# Pairing a Strand and Packing a Helix: A Minibinder for a Hookworm Protein

This site poses two chemical problems at once. One part of it is a strand whose backbone needs a partner. The other is a greasy, ring-rich surface bordered by charges of both signs, where a binder must bury hydrophobic side chains without stranding a charge. The target is an endonuclease/exonuclease/phosphatase domain-containing protein from the hookworm *Ancylostoma ceylanicum*, and the binder is a 65-residue minibinder. Every structure and every effect on binding described here comes from a prediction model's scoring of the interface, not from measurement.

Target sequence: MRVVKDHNVAKTRIATLNVGTLTGRSCELAAALEHRRMDLCAVQETRWSGNKSKDIGHGFKVVYNGSPKTRNGVGIVVSQRFRDSIAEVQRFNDRLMKVVITTAEQRIHFFSAYAPQTGCCEQMKDDFWMLLDEKTSEVPMEDTYRGAISYCKTFDLLFLRQKPMRCSALLTGE

Starting binder sequence: ESYVPVIILHEGMQIHFRVPDADFVRFMRKVADAVNGKSPVILTNTKGERYRISQKDGEVQIEKL

In silico complex, binder last:
């Protein structure tokens, strides 16, 4: 028996990918995400500058934030199913952003983060973790937050906070 | 107390943890320290499985204990 509201929430498919660059690769990414039926994908090291959105094919839209002076850059790829449900986009800096997705069933805060590497000064590291703490703590208890942190090209972390769970499945990213 | 399910992704490995919401950012920073080679971290998942995350010669390692 399918409970429509809970099934939709439990079956939101999320992914993360440190892309190294999106230049010349966004269409390939959209095709891969479509094949895997992904709903939301956090991307890091995009190397796209500016604070825009862009259609990348297969019904996917990317919202992104980056600086021309750095190799940083974060984005969130949103599927056709959710792109018209984006209620808010918050671009904090070139290492952290979120979108708020509001559907009839739920409100999801989805984060894309790129953690500072060893070469960053301690103040920049402290600022990043303080900002992440602030922005995740601001999420209302009745909402969920989800997202990804890329630490480097080979090490990522997905996180999913929900209300106490009712046998919901957790999805892995690819 | 509320928890944040976490999935660590490294070279095809997918390892599941549950982190108290109050410790979420501290957990993320400890993982960063391990990945960056400052301090290894030992993490225990809900099944009691223990993993060590560290960096050796610039390569991130996850070792099941």
């Amino acid at each position: 028996m399918r409970v429509v509201k809970d099934h939709n929430v439990a079956k939101t498919r999320i992914a993360t990918l440190n892309v190294g660059t999106l230049t010349g690769r966004s269409c390939e990414l959209a095709a891969a995400l479509e094949h895997r039926r992904m709903d939301l994908c956090a991307v890091q090291e995009t190397r796209w500058s500016g604070n825009k959105s862009k259609d990348i094919g297969h019904g996917f839209k990317v919202v992104y934030n980056g600086s021309p002076k750095t190799r940083n850059g974060v984005g969130i790829v949103v599927s056709q199913r959710f792109r018209d449900s984006i209620a808010e986009v918050q671009r904090f800096n070139d290492r952290l952003m979120k979108v708020v997705i509001t559907t009839a069933e739920q409100r999801i805060h989805f984060f894309s983060a790129y953690a500072p590497q060893t070469g960053c000064c301690e103040q920049m590291k402290d600022d990043f973790w303080m900002l992440l703490d602030e922005k995740t703590s601001e999420v209302p208890m009745e909402d969920t937050y989800r997202g990804a942190i890329s630490y480097c090209k080979t090490f990522d972390l997905l996180f999913l906070r929900q209300k106490p769970m009712r046998c919901s499945a957790l999805l892995t990213g690819e | 107390e509320s928890y944040v399910p976490v999935i660590i992704l490294h070279e095809g490995m997918q390892i599941h943890f549950r982190v108290p919401d109050a410790d979420f950012v501290r957990f993320m920073r400890k993982v960063a320290d391990a990945v960056n080679g400052k301090s290894p971290v030992i993490l225990t998942n809900t099944k009691g499985e223990r993993y060590r995350i560290s960096q050796k010669d610039g390569e991130v390692q996850i070792e099941k204990l």

In the starting model, the binder's first strand (V4 to H10) pairs with target residues D156 to L160. Its first helix (D21 to N36) lies against target W129, Y145, Y151 and F159, and reaches the charged residues D126 and R161. I53, V60 and I62, from later binder strands, all rest on target F155. Each candidate below alters the best design so far, the incumbent.

## The first strand and the helix's contact face

The first candidate is I8->W/R29->V/N36->H. In the incumbent, I8 on the strand covers target F155 and L157. On the helix, R29 forms a salt bridge with D126 and leans on W129, while N36 touches T118. The modelled interface deteriorates, and the incumbent stays. H36 gains hydrogen bonds to Q117 and to the backbone of P116 and Y151, and W8 keeps both of its neighbors. V29, however, retains only W129. Losing the charge pair with D126 probably hurts, though the three substitutions are not separated.

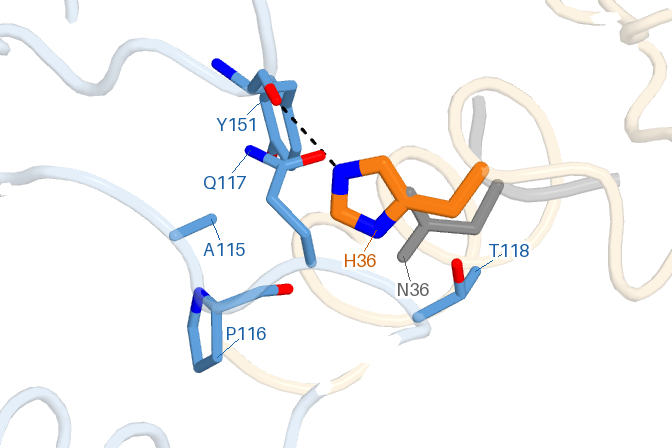
Close-up of N36->H near target P116, Q117, T118 and Y151, with the old side chain in gray, the new one in orange and the target's residues in blue. Only one of the repeated predictions is pictured each time, with dashes for its possible hydrogen bonds; the description keeps to bonds found in a majority of the models.

Next comes V6->L/I8->Y/M28->F. V6 sits on target L157, I8 on F155 and L157, and helix residue M28 on W129, I149 and L157, with a backbone hydrogen bond to Y151. This candidate is predicted to bind far worse, so none of it is kept. F28 does find L132 and F159, but L6 makes only faint contact, and neighboring L9 loses its backbone pairing with D156. The added bulk may disturb the strand, but which substitution is responsible remains open.

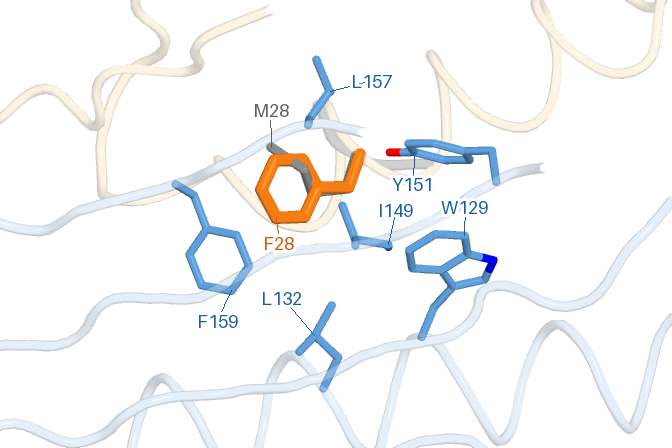
Close-up of M28->F near target W129, L132, I149, Y151, L157 and F159.

## Along the pairing strand

V4->I is a single substitution near the start of the strand, where V4 rests against target R161. Computed binding is essentially unchanged, and V4 stays. I4 keeps R161 and adds Y145, a modest gain in greasy contact that doesn't register as an improvement.

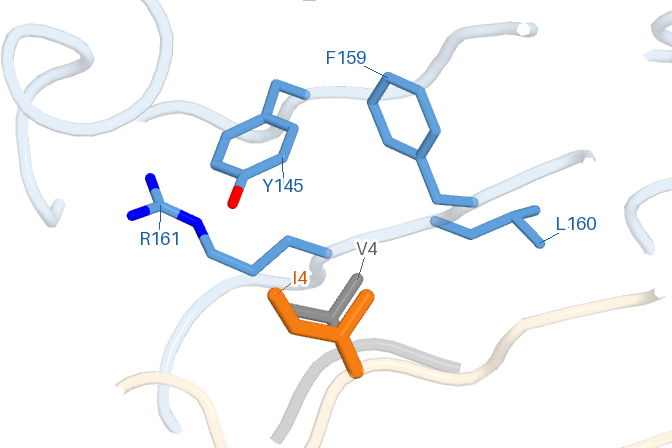
Close-up of V4->I near target Y145, F159, L160 and R161.

L9->P acts further along. L9 pairs with D156 through its backbone and covers D156 and L158 with its side chain. The substitution is predicted to destabilize the complex, and L9 is retained. P9 only grazes D156, the backbone bond is gone, and H10 next door loses its contacts with target T154. Proline is a poor fit for a paired strand, which likely explains the result.

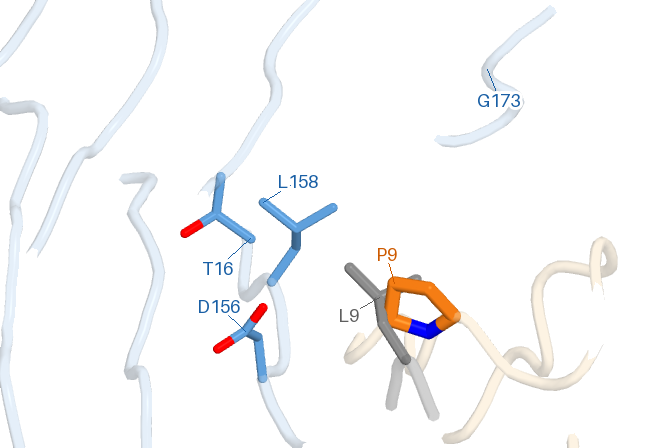
Close-up of L9->P near target T16, D156 and L158.

I7->V trims a residue whose listed contact is backbone pairing with target L158. The prediction barely moves, and I7 remains. V7 keeps that pairing and touches the target's own V4. Since both side chains are aliphatic and the backbone bond survives, a neutral result is unsurprising.

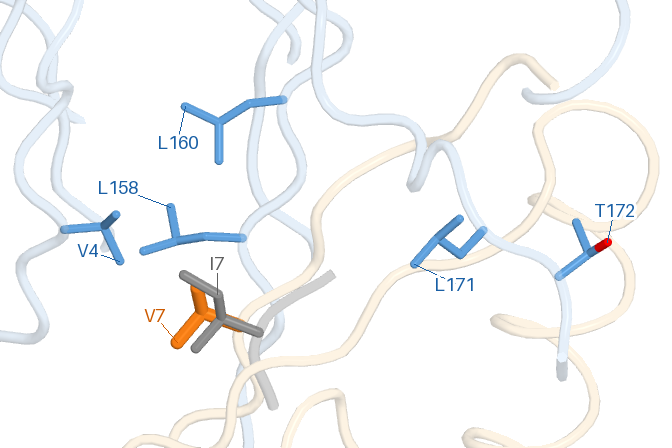
Close-up of I7->V near target V4, L158 and L160.

The next candidate, L9->M/A32->V/K38->F, spans strand, helix and loop. L9 has the role just described, A32 sits on target W129 and Y151, and K38 forms a salt bridge with E122. Computed binding stays level, and the incumbent is kept. M9 preserves the pairing with D156 and reaches R2, and V32 holds both aromatic neighbors. F38 gives up the salt bridge for slight contact with E122 and K125. That lost charge pair seems either to matter little or to be offset elsewhere.

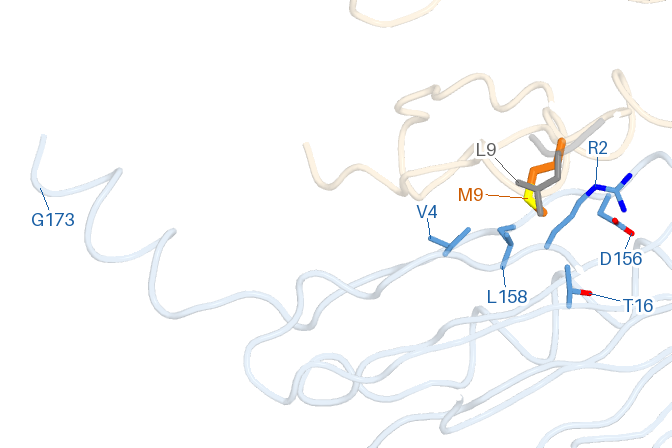
Close-up of L9->M near target R2, V4, D156 and L158.

P5->K replaces a strand proline that already pairs with target L160 through its backbone. Computed binding goes up, and K5 is carried forward in the new incumbent. The bond to L160 remains, Y3 now pairs with Q162, and V4 gains F159. A plausible reason is that lysine, unlike proline, suits a paired strand. No target partner appears for its charge, so the benefit can't be put down to a salt bridge.

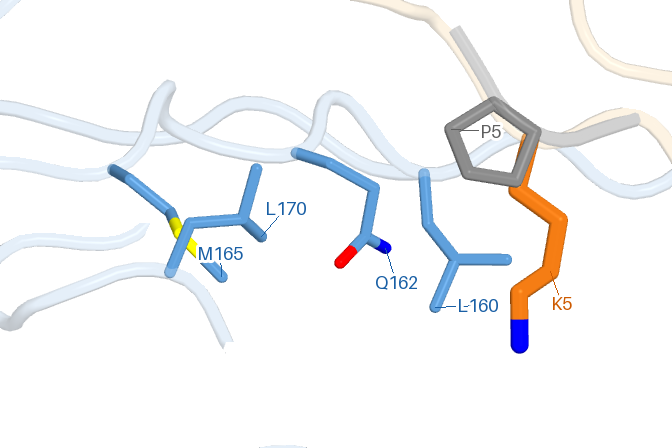
Close-up of P5->K near target L160, Q162, M165 and L170.

## The helix over W129 and the strand beneath F155

F24->W/M28->K/V60->M starts from the K5 design. Helix residue F24 packs against target Y145 and F159. M28 covers W129, I149, L157 and F159, and V60, on a later strand, meets F155. The candidate scores about even with the incumbent and is set aside. K28 forms a salt bridge with D133 but gives up L157 and F159, while W24 exchanges Y145 for L157. M60 stays on F155. The new charge pair may roughly pay for the lost greasy contact.

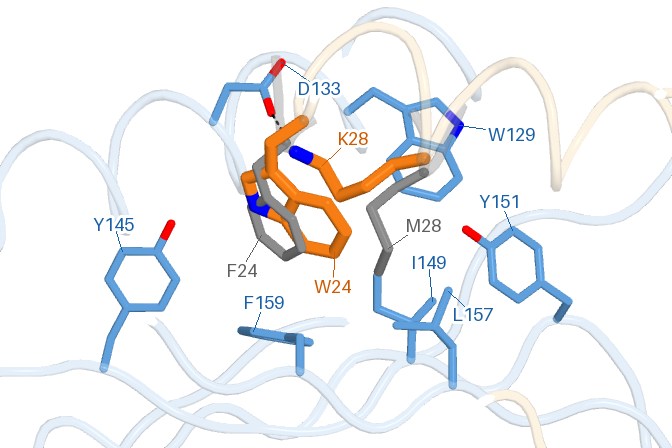
Close-up of F24->W/M28->K near target W129, D133, Y145, L157 and F159.

V6->L/N36->L/V60->Q follows. V6 rests on L157, N36 on Q117 and T118, and V60 on F155. No meaningful change is predicted, and the incumbent stands. L6 adds F159 to L157, L36 keeps only Q117, and Q60 touches C152 as well as F155. V6->L also appeared in the far weaker V6->L/I8->Y/M28->F candidate. Its presence here without a penalty suggests that leucine at this position wasn't the whole problem there.

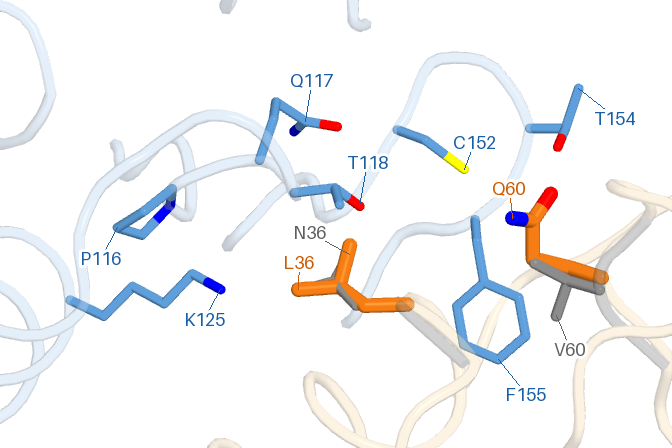
Close-up of N36->L/V60->Q near target Q117, T118, C152 and F155.

V25->S removes a greasy side chain from the helix, where V25 touches target W129, L132 and D133. Computed binding holds steady, and V25 stays. S25 keeps only D133. Losing two hydrophobic neighbors would suggest a cost, yet none is predicted. A small polar residue may simply be acceptable beside an aspartate.

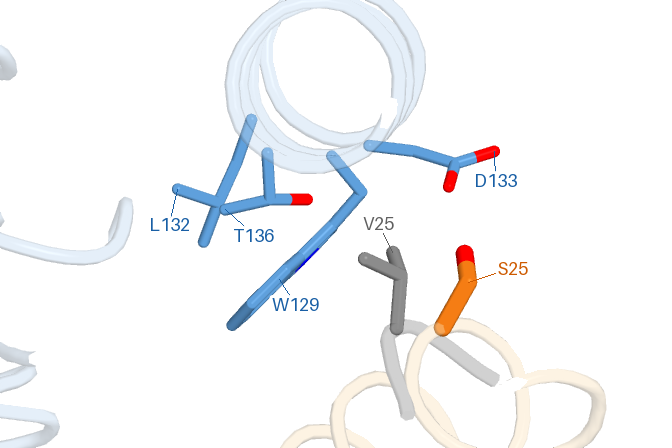
Close-up of V25->S near target W129, L132 and D133.

The same position changes again in V25->E/F27->Y/V35->I. F27 lightly touches L157, and V35 sits on Y151 and F155. This candidate too lands level with the incumbent, which is kept. E25 places a negative charge near D133, Y27 has no steady target contact, and I35 keeps both aromatic neighbors. The like charges should be unfavorable, and the contacts don't clearly show what compensates.

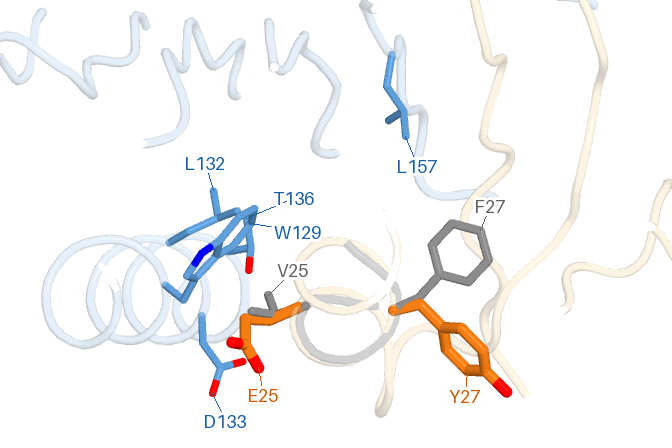
Close-up of V25->E/F27->Y near target W129, L132, D133 and L157.

## The corner formed by Y145, F159 and R161

V6->I/F24->W/V31->A combines one strand residue with two helix residues. V6 covers L157, F24 covers Y145 and F159, and V31 covers Y151 and F155. The complex is predicted to be less stable, and the incumbent remains. I6 holds L157, and W24 gains L132, T136 and a hydrogen bond to Y145. A31, by contrast, keeps only a trace of contact with Y151. The smaller side chain at position 31 is a likely weak point, though it was not tested alone.

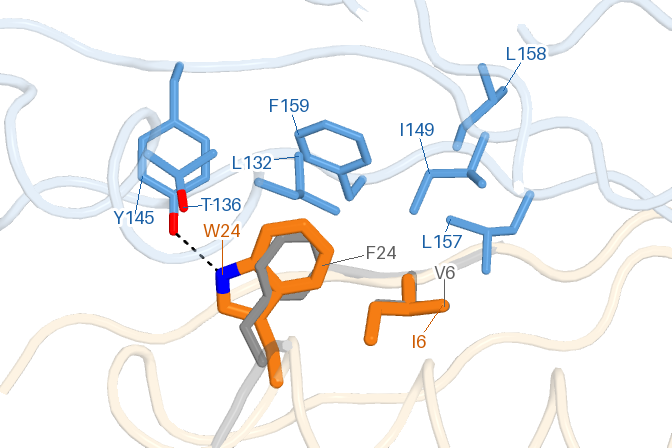
Close-up of V6->I/F24->W near target L132, T136, Y145, L157 and F159.

D21->E/F24->L/V60->P works around the same corner and on F155. D21 bonds to Y145 and forms a salt bridge with R161, F24 packs on Y145 and F159, and V60 meets F155. The modelled interface improves, and all three substitutions enter the new incumbent. E21 keeps both polar contacts and adds packing on Y145 and R161. L24 retains both aromatic neighbors, and P60 adds C152 to F155. Glutamate's extra length with unchanged charge may help, but the gain belongs to the set.

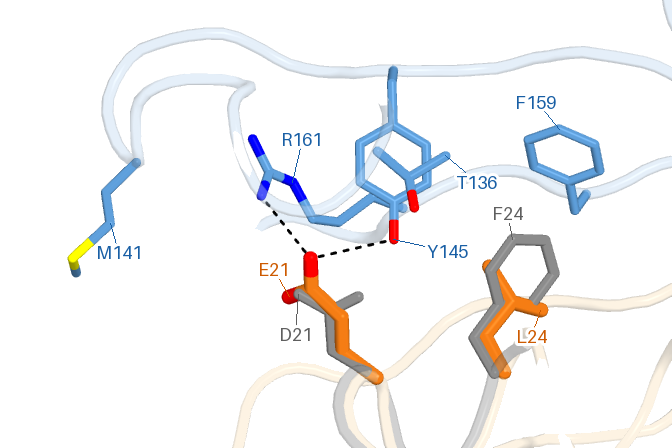
Close-up of D21->E/F24->L near target T136, Y145, F159 and R161.

## The strand again, and F27 on the helix

Y3->V tests the residue that pairs with target Q162 through its backbone and also packs on it. Computed binding stays flat, and Y3 is kept. V3 loses both interactions and only brushes L160 and R161. In this model, then, the contact with Q162 appears dispensable.

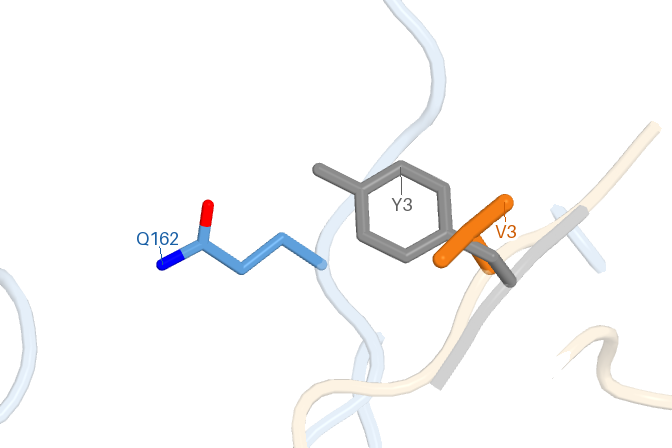
Close-up of Y3->V near target Q162.

L9->W puts a large aromatic ring where L9 pairs with D156 and packs on target V4, D156 and L158. The result is a near tie, and L9 stays. W9 preserves the pairing, V4 and L158, and reaches R2 and V3. The extra surface brings new neighbors but no predicted advantage.

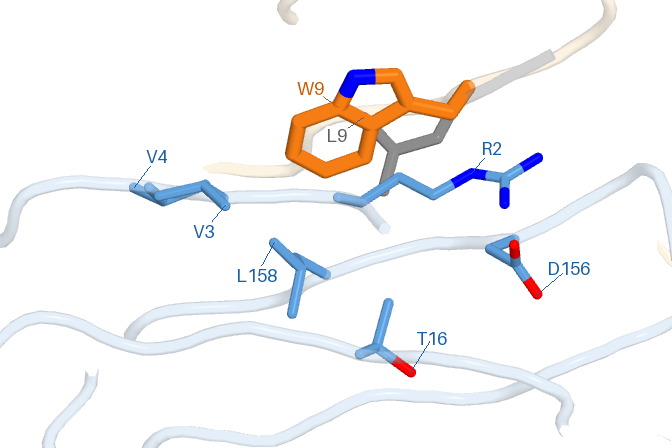
Close-up of L9->W near target R2, V3, V4, D156 and L158.

F27->W enlarges a helix residue that packs on L157. The prediction shows no real difference, and F27 remains. W27 touches L157 only lightly, while small gains by M28 and N36 accompany losses by I8, L24 and M28. More aromatic bulk evidently doesn't secure more contact here.

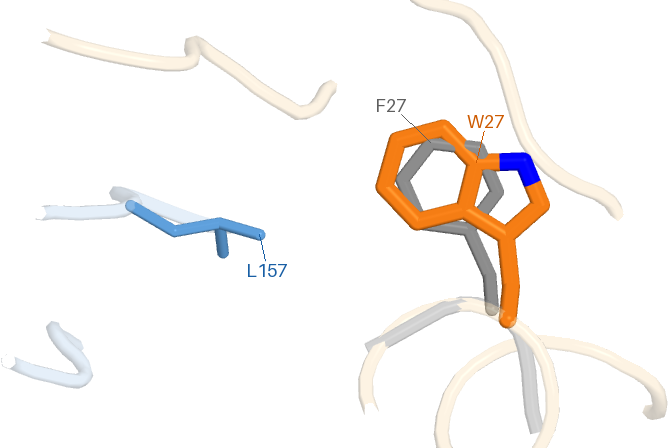
Close-up of F27->W near target L157.

Y3->N/V4->W/P60->I returns to the start of the strand and to F155. Y3 pairs with and packs on Q162, V4 covers F159, L160 and R161, and P60 covers C152 and F155. The candidate is predicted to bind worse, and the incumbent is retained. N3 has no steady contact, W4 trades F159 for Y145, and I60 loses C152. Because Y3->V alone costs nothing, the missing Q162 contact is unlikely to be the full explanation. The contacts don't settle the rest.

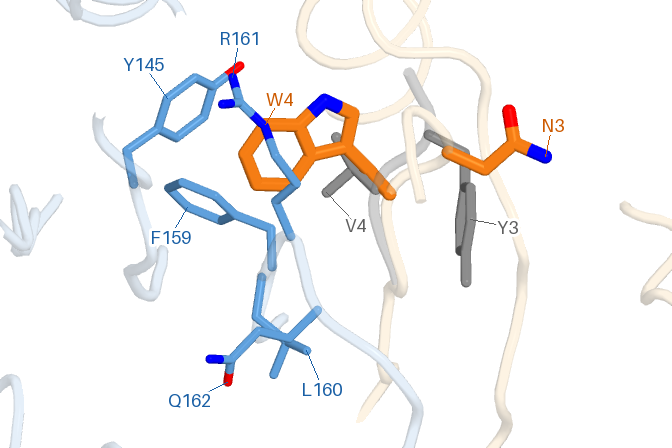
Close-up of Y3->N/V4->W near target Y145, F159, L160, R161 and Q162.

## The resulting design

The best design overall carries P5->K, D21->E, F24->L and V60->P. It is predicted to bind far better than the starting design, and the model is confident in the interface, though real binding remains unknown.

Final binder sequence: ESYVKVIILHEGMQIHFRVPEADLVRFMRKVADAVNGKSPVILTNTKGERYRISQKDGEPQIEKL

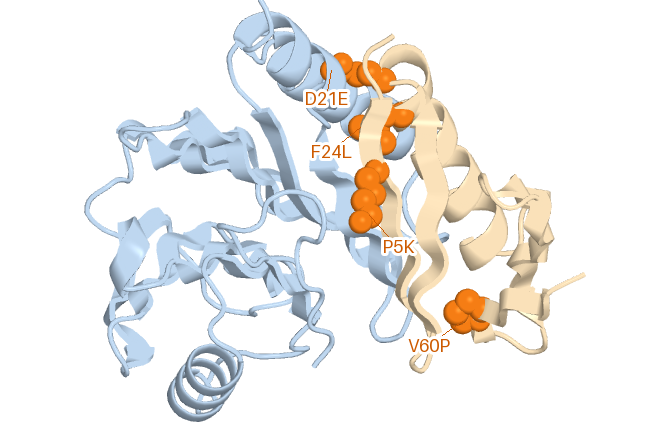
The whole final complex, with the target in pale blue, the binder in pale orange and the side chains that differ from the start as orange spheres.

## What this target wants from a binder

The predictions favor a first strand that stays paired with the target from D156 to L160. Position 5 prefers lysine to proline, and position 9 accepts leucine, tryptophan and, in a combination, methionine, but not proline. Position 7 needs only an aliphatic residue, valine or isoleucine. Pairing at Q162 looks optional.

On the helix, the favored set places glutamate at 21, facing Y145 and R161, and leucine at 24, against Y145 and F159, together with proline at 60 by F155. Their separate contributions are unknown. Position 25 is permissive: serine is neutral alone, and glutamate is neutral in company. Keeping hydrophobic residues at 28 and 31 and arginine at 29, opposite D126, is the cautious choice, although lysine at 28 was tolerated in one combination.

The clearest thing to avoid is proline at position 9. Shrinking V31, removing R29's charge, and adding bulk at 6, 8 and 28 together are also suspect, but each appeared only in a mixed candidate. Larger aromatic rings bring no predicted gain at 9 or 27, so extra contact alone is a poor guide.